Researcher: What does the binder cover on this target?

Modeller: The target is a bacterial DUF4315 family protein. The binder, a three-helix minibinder, covers three kinds of surface: a helix face with small and greasy side chains, a proline-containing loop beside it, and a strongly acidic stretch near the end of the chain. All of this, shapes and effects on binding alike, is computed from predicted structures and their interfaces; nothing has been measured.

Researcher: Which sequences do we start from?

Modeller: Here they are, each numbered from its first residue.

Target: MANTKLDRIERDIEKTRAKILEQQKKLKDLEAQKTEEENAQIVQMVKAVHLDGTQLAAFLSAYASGEITLPQPEAAYPTEQEDSDDEE
Starting binder: SGYWSRIVDELLSIIAEVKGIDEKTVSKEEAERLLRRVLSLMEYEKAVVERVKAEEGKVSEEERRGRRFIRRIVRRALRRIRRRLRRLLRRLQ

The predicted pose of the binder on its target:
């Protein structure tokens, strides 16, 4: 039947849209897990270099607002040098 | 035991001042003053890194890892602020 092929295509479209929504939800969950891990690393660093609680609160506030960002490995460009961009 | 504590305090102070900048109304003198603070902190951080290297082996592996982490964060933040201030000063010329 001609509408059987169209029905099959429409069902596949809906399944694909559902998969996209599911992957978006998984992405949000993974981003949340990443943030939790980054926060744990910040706390560990604060303890290691002896920052006090007032400094920690201010640091985390700046991190949450995006004024401080954490370094992360770039898989597409792994030639990461800590002082390679001292251009001027 | 205050090298990194001092660096973090100054960085957070610079961030707070830069956040308060209105790029349309900020004076050239204020932008230059902030750029000098950024550059001075970058020099102080470099001196601290050199001093820590001279004290090799006196700190735990965990503390060395934490020092590397905070150093990368501080340098990243200062480079971004420096770039923004240099761009701003170029427009104010």
């Amino acid at each position: 039947m001609a509408n059987t092929k169209l029905d099959r295509i429409e069902r596949d479209i809906e399944k694909t849209r559902a998969k996209i929504l599911e992957q978006q939800k998984k992405l949000k969950d993974l981003e949340a897990q990443k943030t939790e891990e980054e926060n744990a690393q910040i706390v560990q660093m604060v303890k290691a270099v002896h920052l006090d609680g007032t400094q920690l609160a201010a640091f985390l506030s700046a991190y949450a607002s995006g004024e401080i960002t954490l370094p992360q490995p770039e898989a597409a460009y792994p030639t990461e040098q800590e002082d390679s961009d001292d251009e001027e | 035991s205050g090298y990194w504590s001092r660096i973090v305090d100054e960085l957070l102070s610079i961030i707070a001042e830069v956040k308060g900048i209105d790029e349309k109304t900020v004076s050239k003198e204020e932008a230059e003053r902030l750029l000098r603070r950024v550059l001075s902190l970058m020099e102080y951080e470099k001196a601290v890194v050199e001093r820590v290297k001279a004290e090799e082996g006196k700190v735990s592996e965990e503390e060395r890892r934490g020092r590397r982490f905070i150093r990368r964060i501080v340098r990243r933040a200062l480079r971004r602020i420096r770039r923004r201030l240099r761009r701003l000063l170029r427009r104010l010329q």

In the starting model, binder helices 1 and 3 make the contacts. Helix 1 lies along the target's helix face, and helix 3 runs from that face across the loop to the acidic stretch. This is the first parent sequence.

Researcher: The first variant carries p.Val8Asn on helix 1 and p.Arg86Lys near the end of helix 3. What happens?

Modeller: It is predicted to impair binding, so the parent sequence stays. In the parent, Val8 packs against the target's Leu51, while Arg86 only comes near Glu88. The variant's predicted pose is too uncertain to read new contacts from. A likely reason is that asparagine puts a polar group against a greasy neighbour, though the two changes aren't separated.

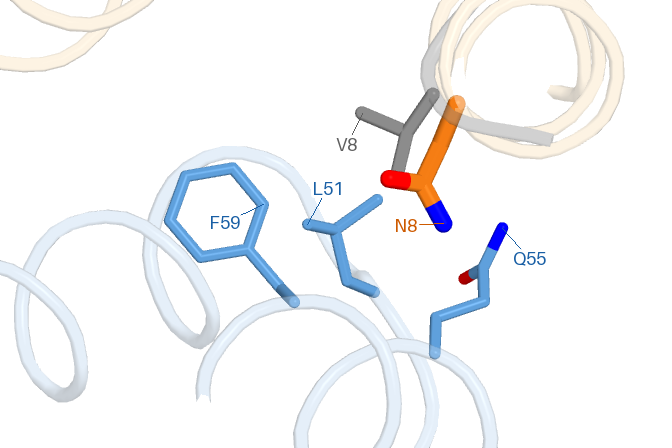
p.Val8Asn laid onto the parent's pose, near target residues Leu51, Gln55 and Phe59, with the old side chain gray, the new one orange and the target blue. Each close-up shows one of several predicted models, with close polar atoms joined by dashes; only those that persist from model to model count as bonds in the text.

Researcher: Next, two changes on helix 3: p.Ile73Leu and p.Arg76Lys. Each keeps the general character of its side chain.

Modeller: Together they are expected to make almost no difference, and the parent sequence is kept. Ile73 packs on the target's Phe59, Leu70 and Pro71; Leu73 holds Phe59 and Pro71 and trades Leu70 for Ile68. Lys76 keeps the hydrogen bond to Thr69 and adds one to the backbone of Leu70. Similar size and the same charge probably explain the small effect.

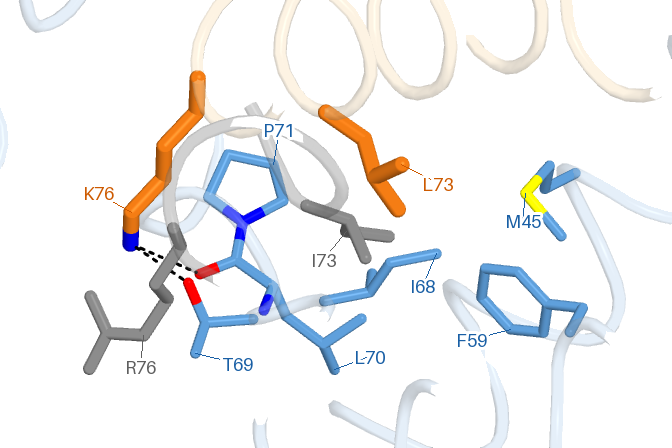
p.Ile73Leu and p.Arg76Lys beside target residues Met45, Phe59, Ile68, Thr69, Leu70 and Pro71.

Researcher: What about p.Leu11Phe, p.Lys19Leu and p.Arg79Gln together?

Modeller: This variant is expected to hurt binding badly, and it is dropped. Leu11 has no lasting contact with the target, and Lys19 only approaches Glu67. Arg79 does much more, with salt bridges to the target's Asp85 and Asp86 and a hydrogen bond to the backbone of Glu82. The new pose can't be trusted in detail, but losing a positive charge beside acidic residues probably contributes.

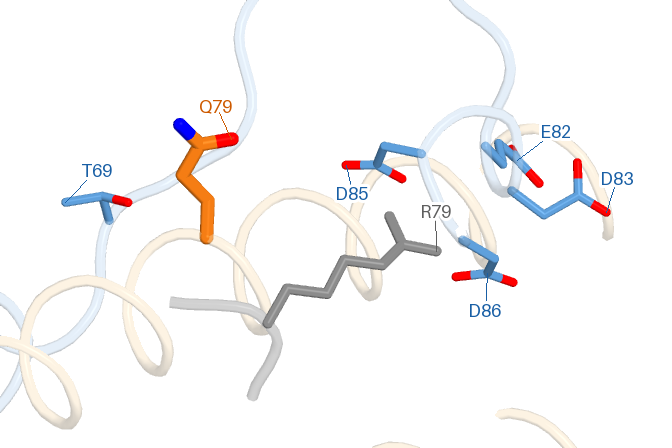
p.Arg79Gln laid onto the parent's pose, with target residues Thr69, Glu82, Asp83, Asp85 and Asp86.

Researcher: Now p.Leu12Glu on helix 1, with p.Arg72Tyr and p.Arg80Glu on helix 3.

Modeller: A large loss of binding is predicted, so the parent sequence stands. Leu12 packs on the target's Ala58, Arg72 on Pro71, and Arg80 on Glu67, where it also hydrogen-bonds to the backbone. No reliable contacts can be read for the replacements. Glutamate at 80 would set negative against negative at Glu67, and glutamate at 12 would put charge against a nonpolar patch; either could be costly.

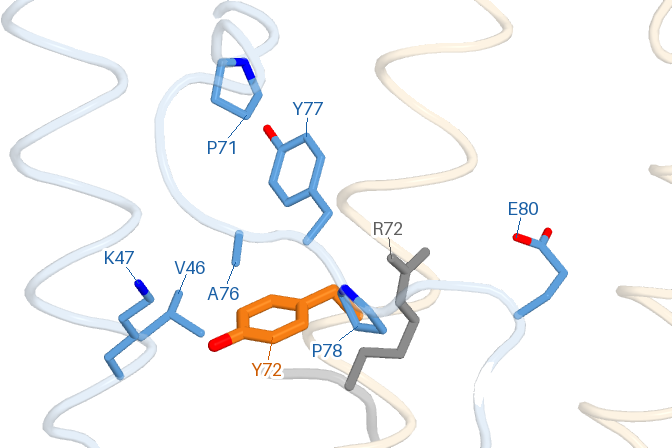
p.Arg72Tyr near target residues Val46, Lys47, Pro71, Ala76, Tyr77, Pro78 and Glu80.

Researcher: The next variant has p.Asp9Asn, p.Arg71Gln and p.Arg72Val. Does asparagine stand in for aspartate?

Modeller: The combination is predicted to impair binding and isn't carried forward, but it can't settle the asparagine question alone. Asp9 hydrogen-bonds to the target's Gln55, Arg71 sits loosely near Glu82, and Arg72 packs on Pro71. The variant's own contacts are too uncertain to use. Removing two positive charges near an acidic stretch is a plausible part of the cost.

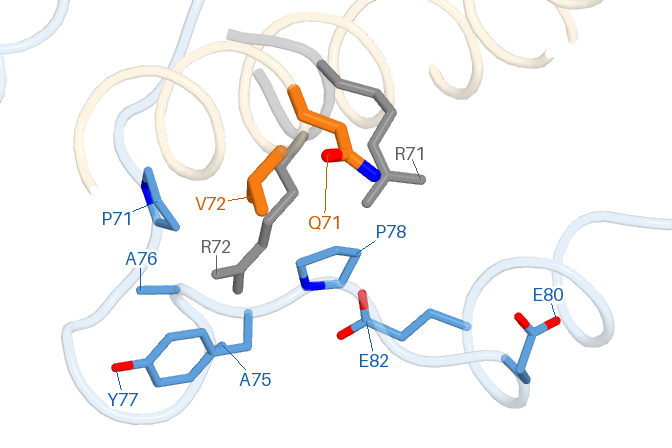
p.Arg72Val and p.Arg71Gln near target residues Pro71, Ala75, Ala76, Tyr77, Pro78, Glu80 and Glu82.

Researcher: Then p.Gly2Glu in the leading loop, p.Leu12Phe on helix 1 and p.Gly66Ala on helix 3.

Modeller: This variant is predicted to improve binding by a large margin, and all three changes go into the new parent sequence. Phe12 still packs on the target's Ala58 and now also reaches Phe59 and Ala62. Ala66 packs on Met45 and Ala48, which Gly66 only approached. Glu2 touches nothing steadily. Extra nonpolar surface at 12 and 66 fits the gain, but the shares of the three changes are unknown.

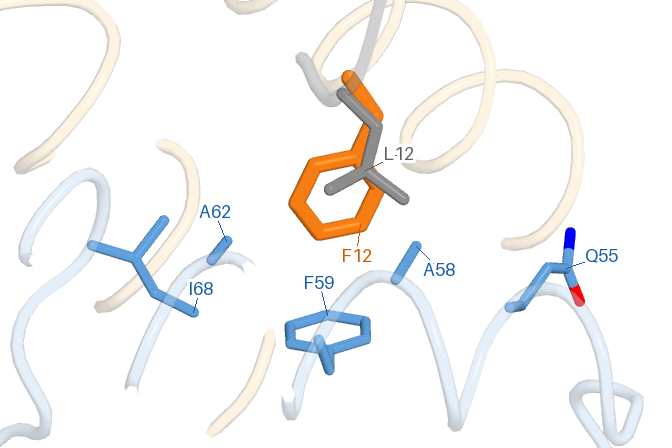
p.Leu12Phe among target residues Gln55, Ala58, Phe59, Ala62 and Ile68.

Researcher: On that new parent, p.Asp9Ser and p.Glu63Trp. Can a big aromatic side chain do well at 63?

Modeller: The pair is expected to hurt, and the parent sequence is unchanged. Ser9 keeps the hydrogen bond to the target's Gln55. Glu63, on helix 3, hydrogen-bonds to His50 in the parent; Trp63 gives that up and only grazes Ala48, Val49 and His50. The lost polar contact may matter, though serine's effect isn't isolated.

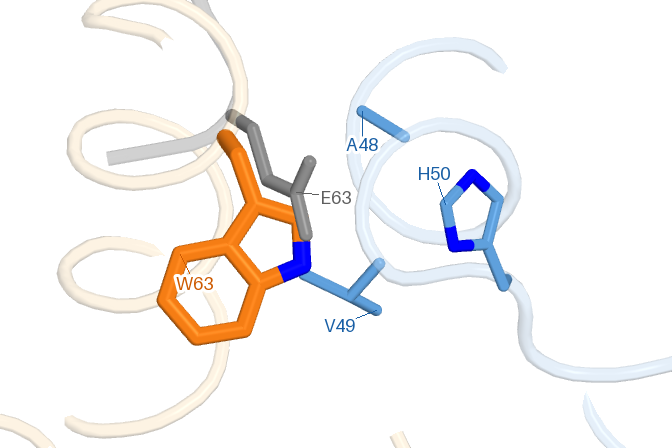
p.Glu63Trp beside target residues Ala48, Val49 and His50.

Researcher: Next come p.Lys19Tyr, p.Glu63Asp and p.Ile73Gln.

Modeller: Binding is predicted to be much weaker, so none of these is kept. In the parent, Ile73 packs on the target's Phe59, Ile68 and Pro71, Glu63 bonds to His50, and Lys19 lies loosely near Glu67. The model gives no dependable contacts for the new side chains. Placing polar glutamine in the greasy setting of Ile73 is a likely problem.

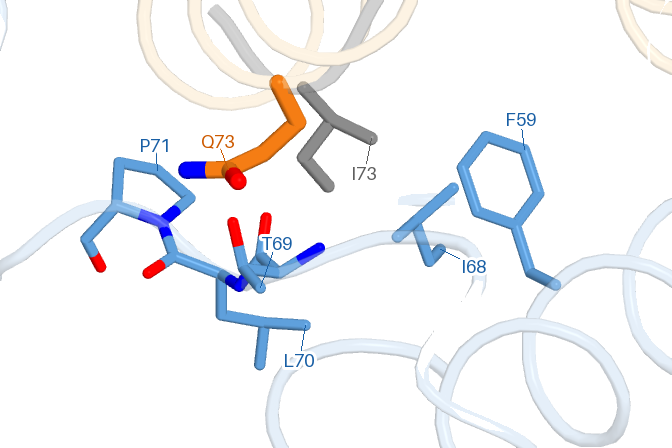
p.Ile73Gln laid onto the parent's pose, with target residues Phe59, Ile68, Thr69, Leu70 and Pro71.

Researcher: What do p.Asp9Lys, p.Phe12Leu and p.Phe69Met do together?

Modeller: They are expected to hurt severely, and the parent sequence remains. Lys9 packs on the target's Gln55 but loses Asp9's hydrogen bond to it. Leu12 keeps Ala58 and Phe59 and loses Ala62. Met69 holds Met45 and Pro71, swapping Leu70 for Gln41. The whole binder also shifts, and Ser5 loses its hydrogen bonds to Gln55. With so much moving, the loss can't be pinned on one change.

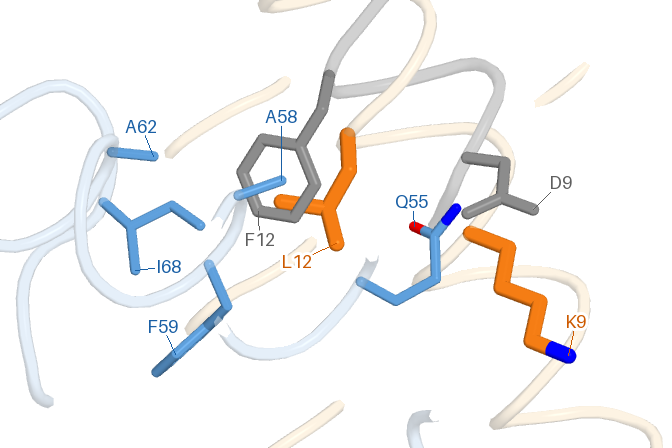
p.Phe12Leu and p.Asp9Lys beside target residues Gln55, Ala58, Phe59, Ala62 and Ile68.

Researcher: And p.Phe12Leu again, now with p.Lys19Phe and p.Glu62Leu?

Modeller: Again a large loss is predicted, and the parent sequence stays. Phe12 covers the target's Ala58, Phe59 and Ala62, Glu62 packs on Ala48, and Lys19 stays near Glu67 without firm contact. The new contacts are unreliable. Leucine's smaller side chain may cover less of the patch, but its partners could share the blame.

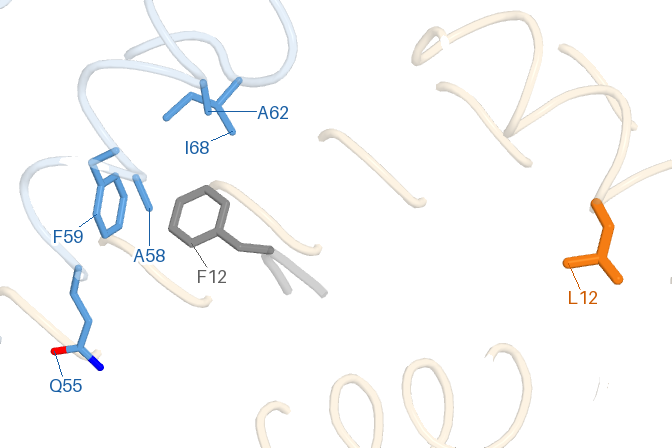
p.Phe12Leu laid onto the parent's pose, with target residues Gln55, Ala58, Phe59, Ala62 and Ile68.

Researcher: Two neighbours on helix 3 change next: p.Ile70Leu and p.Arg71Phe. The second gives up a positive charge.

Modeller: The variant is predicted to improve binding, and both changes join the parent sequence. Leu70 keeps the target's Phe59 and adds Met45. Arg71 had no steady contact, whereas Phe71 packs on Tyr77 and Pro78. An aromatic ring suits that greasy pair, which probably helps. Elsewhere, Trp4 gains a hydrogen bond to the backbone of Val49, while Arg72 loses one to the backbone of Gln72.

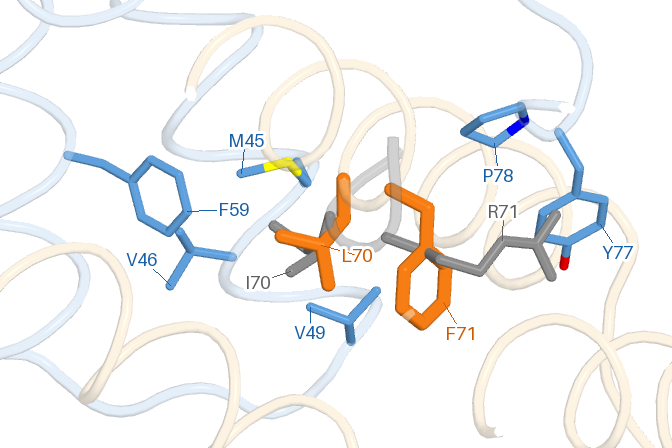
p.Ile70Leu and p.Arg71Phe near target residues Met45, Val46, Val49, Phe59, Tyr77 and Pro78.

Researcher: From this parent, p.Glu62Tyr and p.Ile73Phe. Both add an aromatic ring.

Modeller: They are predicted to impair binding, so they are left out. Yet Tyr62 packs on the target's Ala48, which Glu62 merely approached, and Phe73 keeps Met45, Ile68, Leu70 and Pro71 while adding Phe59. Arg76 does lose a hydrogen bond to the backbone of Leu70, but the contacts as a whole don't explain the result.

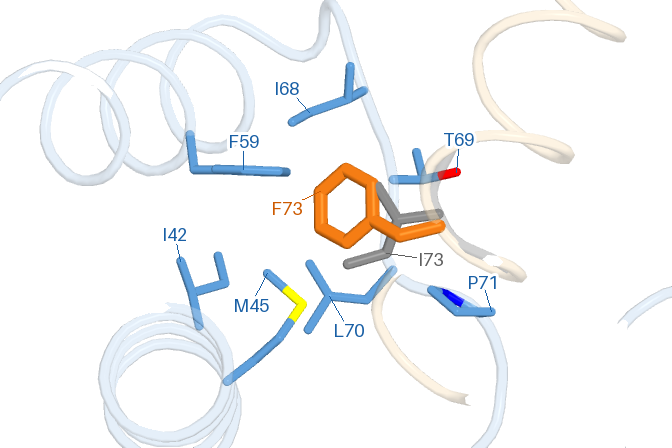
p.Ile73Phe among target residues Ile42, Met45, Phe59, Ile68, Thr69, Leu70 and Pro71.

Researcher: What follows from p.Phe12Val and, on helix 2, p.Glu45Tyr?

Modeller: Binding is expected to suffer heavily, and the parent sequence is retained. Val12 still packs on the target's Ala58 but no longer on Phe59 or Ala62, as expected of a smaller side chain. Tyr45 comes only loosely near Pro78 and Asp83. Trp4 also loses its hydrogen bond to the backbone of Val49.

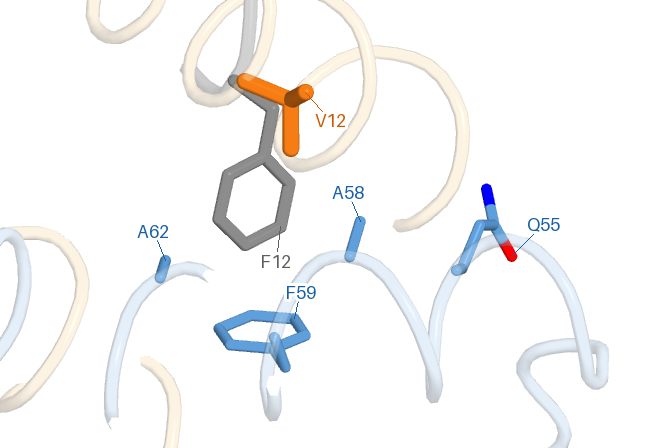
p.Phe12Val beside target residues Gln55, Ala58, Phe59 and Ala62.

Researcher: Now p.Met42Gln on helix 2, with p.Arg68Glu and p.Arg72His on helix 3.

Modeller: This variant is predicted to impair binding and goes no further. Arg68 packs on the target's Ala75, Ala76 and Tyr77 and hydrogen-bonds to the backbone of Ala75; Glu68 holds none of that. His72 keeps Pro71 but loses the salt bridge to Glu82 and the hydrogen bond to the backbone of Ala76. Met42 was only loosely placed near Asp83. Losing positive charge near acidic residues is a reasonable suspect.

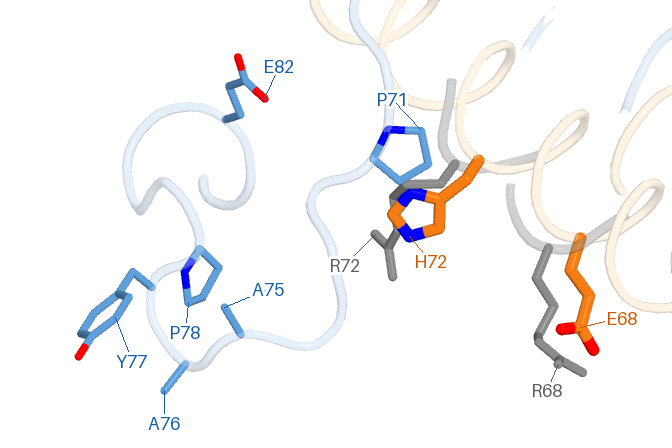
p.Arg72His and p.Arg68Glu near target residues Pro71, Ala75, Ala76, Tyr77, Pro78 and Glu82.

Researcher: Then p.Phe12Ile, p.Arg76Gln and p.Arg83Tyr.

Modeller: A severe loss is predicted, and the parent sequence holds. Ile12 keeps only the target's Ala58, losing Phe59 and Ala62. Gln76 lacks Arg76's hydrogen bonds to Thr69 and to the backbone of Leu70, and Tyr83 lacks Arg83's salt bridge to Asp86. Less nonpolar cover and less positive charge both fit the outcome, but their shares are unknown.

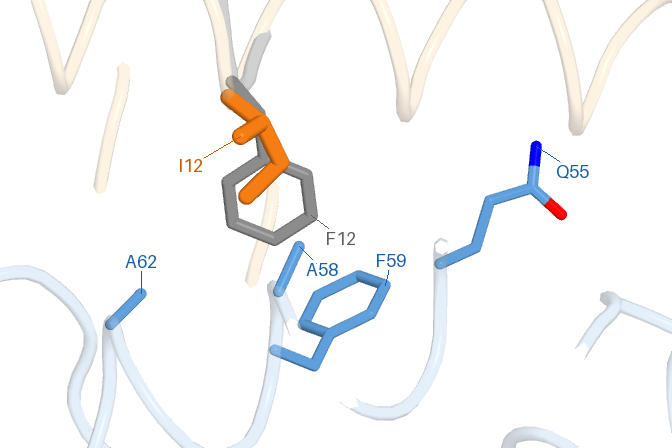
p.Phe12Ile beside target residues Gln55, Ala58, Phe59 and Ala62.

Researcher: Two conservative changes on helix 2: p.Val49Ile and p.Lys53Arg.

Modeller: They are expected to leave binding about where it was, and the parent sequence is kept. Ile49 stays on the target's Tyr77 and adds Pro78, while Arg53 packs on Tyr77 just as Lys53 does. Size and charge change little, which may be why. Small losses nearby, such as Val52 and Arg67 leaving Tyr77, accompany the gain.

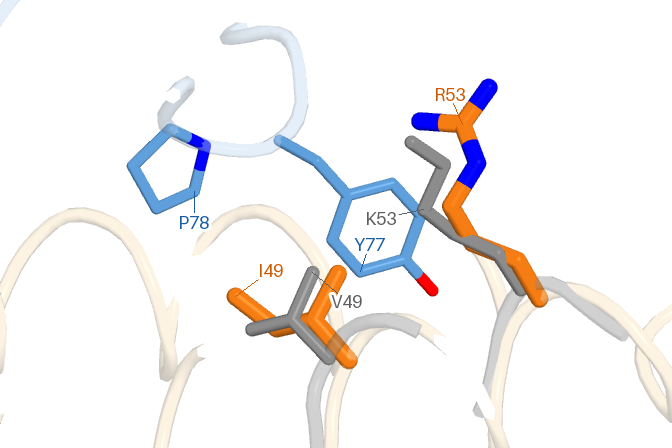
p.Val49Ile and p.Lys53Arg beside target residues Tyr77 and Pro78.

Researcher: So which design stands at the end?

Modeller: The best is the parent sequence carrying p.Gly2Glu, p.Leu12Phe, p.Gly66Ala, p.Ile70Leu and p.Arg71Phe. It is predicted to bind far better than the starting design, with a confidently modelled interface.

Final binder: SEYWSRIVDELFSIIAEVKGIDEKTVSKEEAERLLRRVLSLMEYEKAVVERVKAEEGKVSEEERRARRFLFRIVRRALRRIRRRLRRLLRRLQ

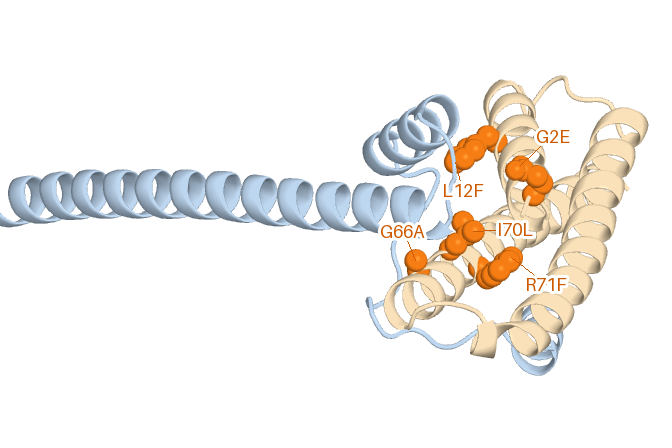
The whole final complex, target pale blue and binder pale orange, with the side chains that differ from the start shown as orange spheres.

Researcher: What does this target want from a binder?

Modeller: The predictions favor a greasy centre with positive charge around it. At 12, they favor phenylalanine over the target's Ala58, Phe59 and Ala62; leucine, isoleucine and valine all appear in much weaker variants, though always with other changes. At 70 and 71, leucine and phenylalanine suit Met45, Phe59, Tyr77 and Pro78. Position 73 wants a nonpolar side chain: leucine is tolerated alongside p.Arg76Lys, glutamine appears in a poor variant, and phenylalanine shows that more contacts don't guarantee a better prediction.

Researcher: And the polar positions?

Modeller: Keep arginine at 68, 72, 79 and 80, where it meets acidic side chains or loop backbone; every replacement tried there sits in a losing variant. Position 76 seems to accept lysine, but glutamine falls in a losing set. Asp9 and Glu63 are best left alone, for their hydrogen bonds to Gln55 and His50, although Ser9 keeps its bond and still loses in company. Avoid negative charge facing the acidic stretch and polar groups against the greasy patch. Most of these changes were tried in groups, so each lesson is a lead to test singly.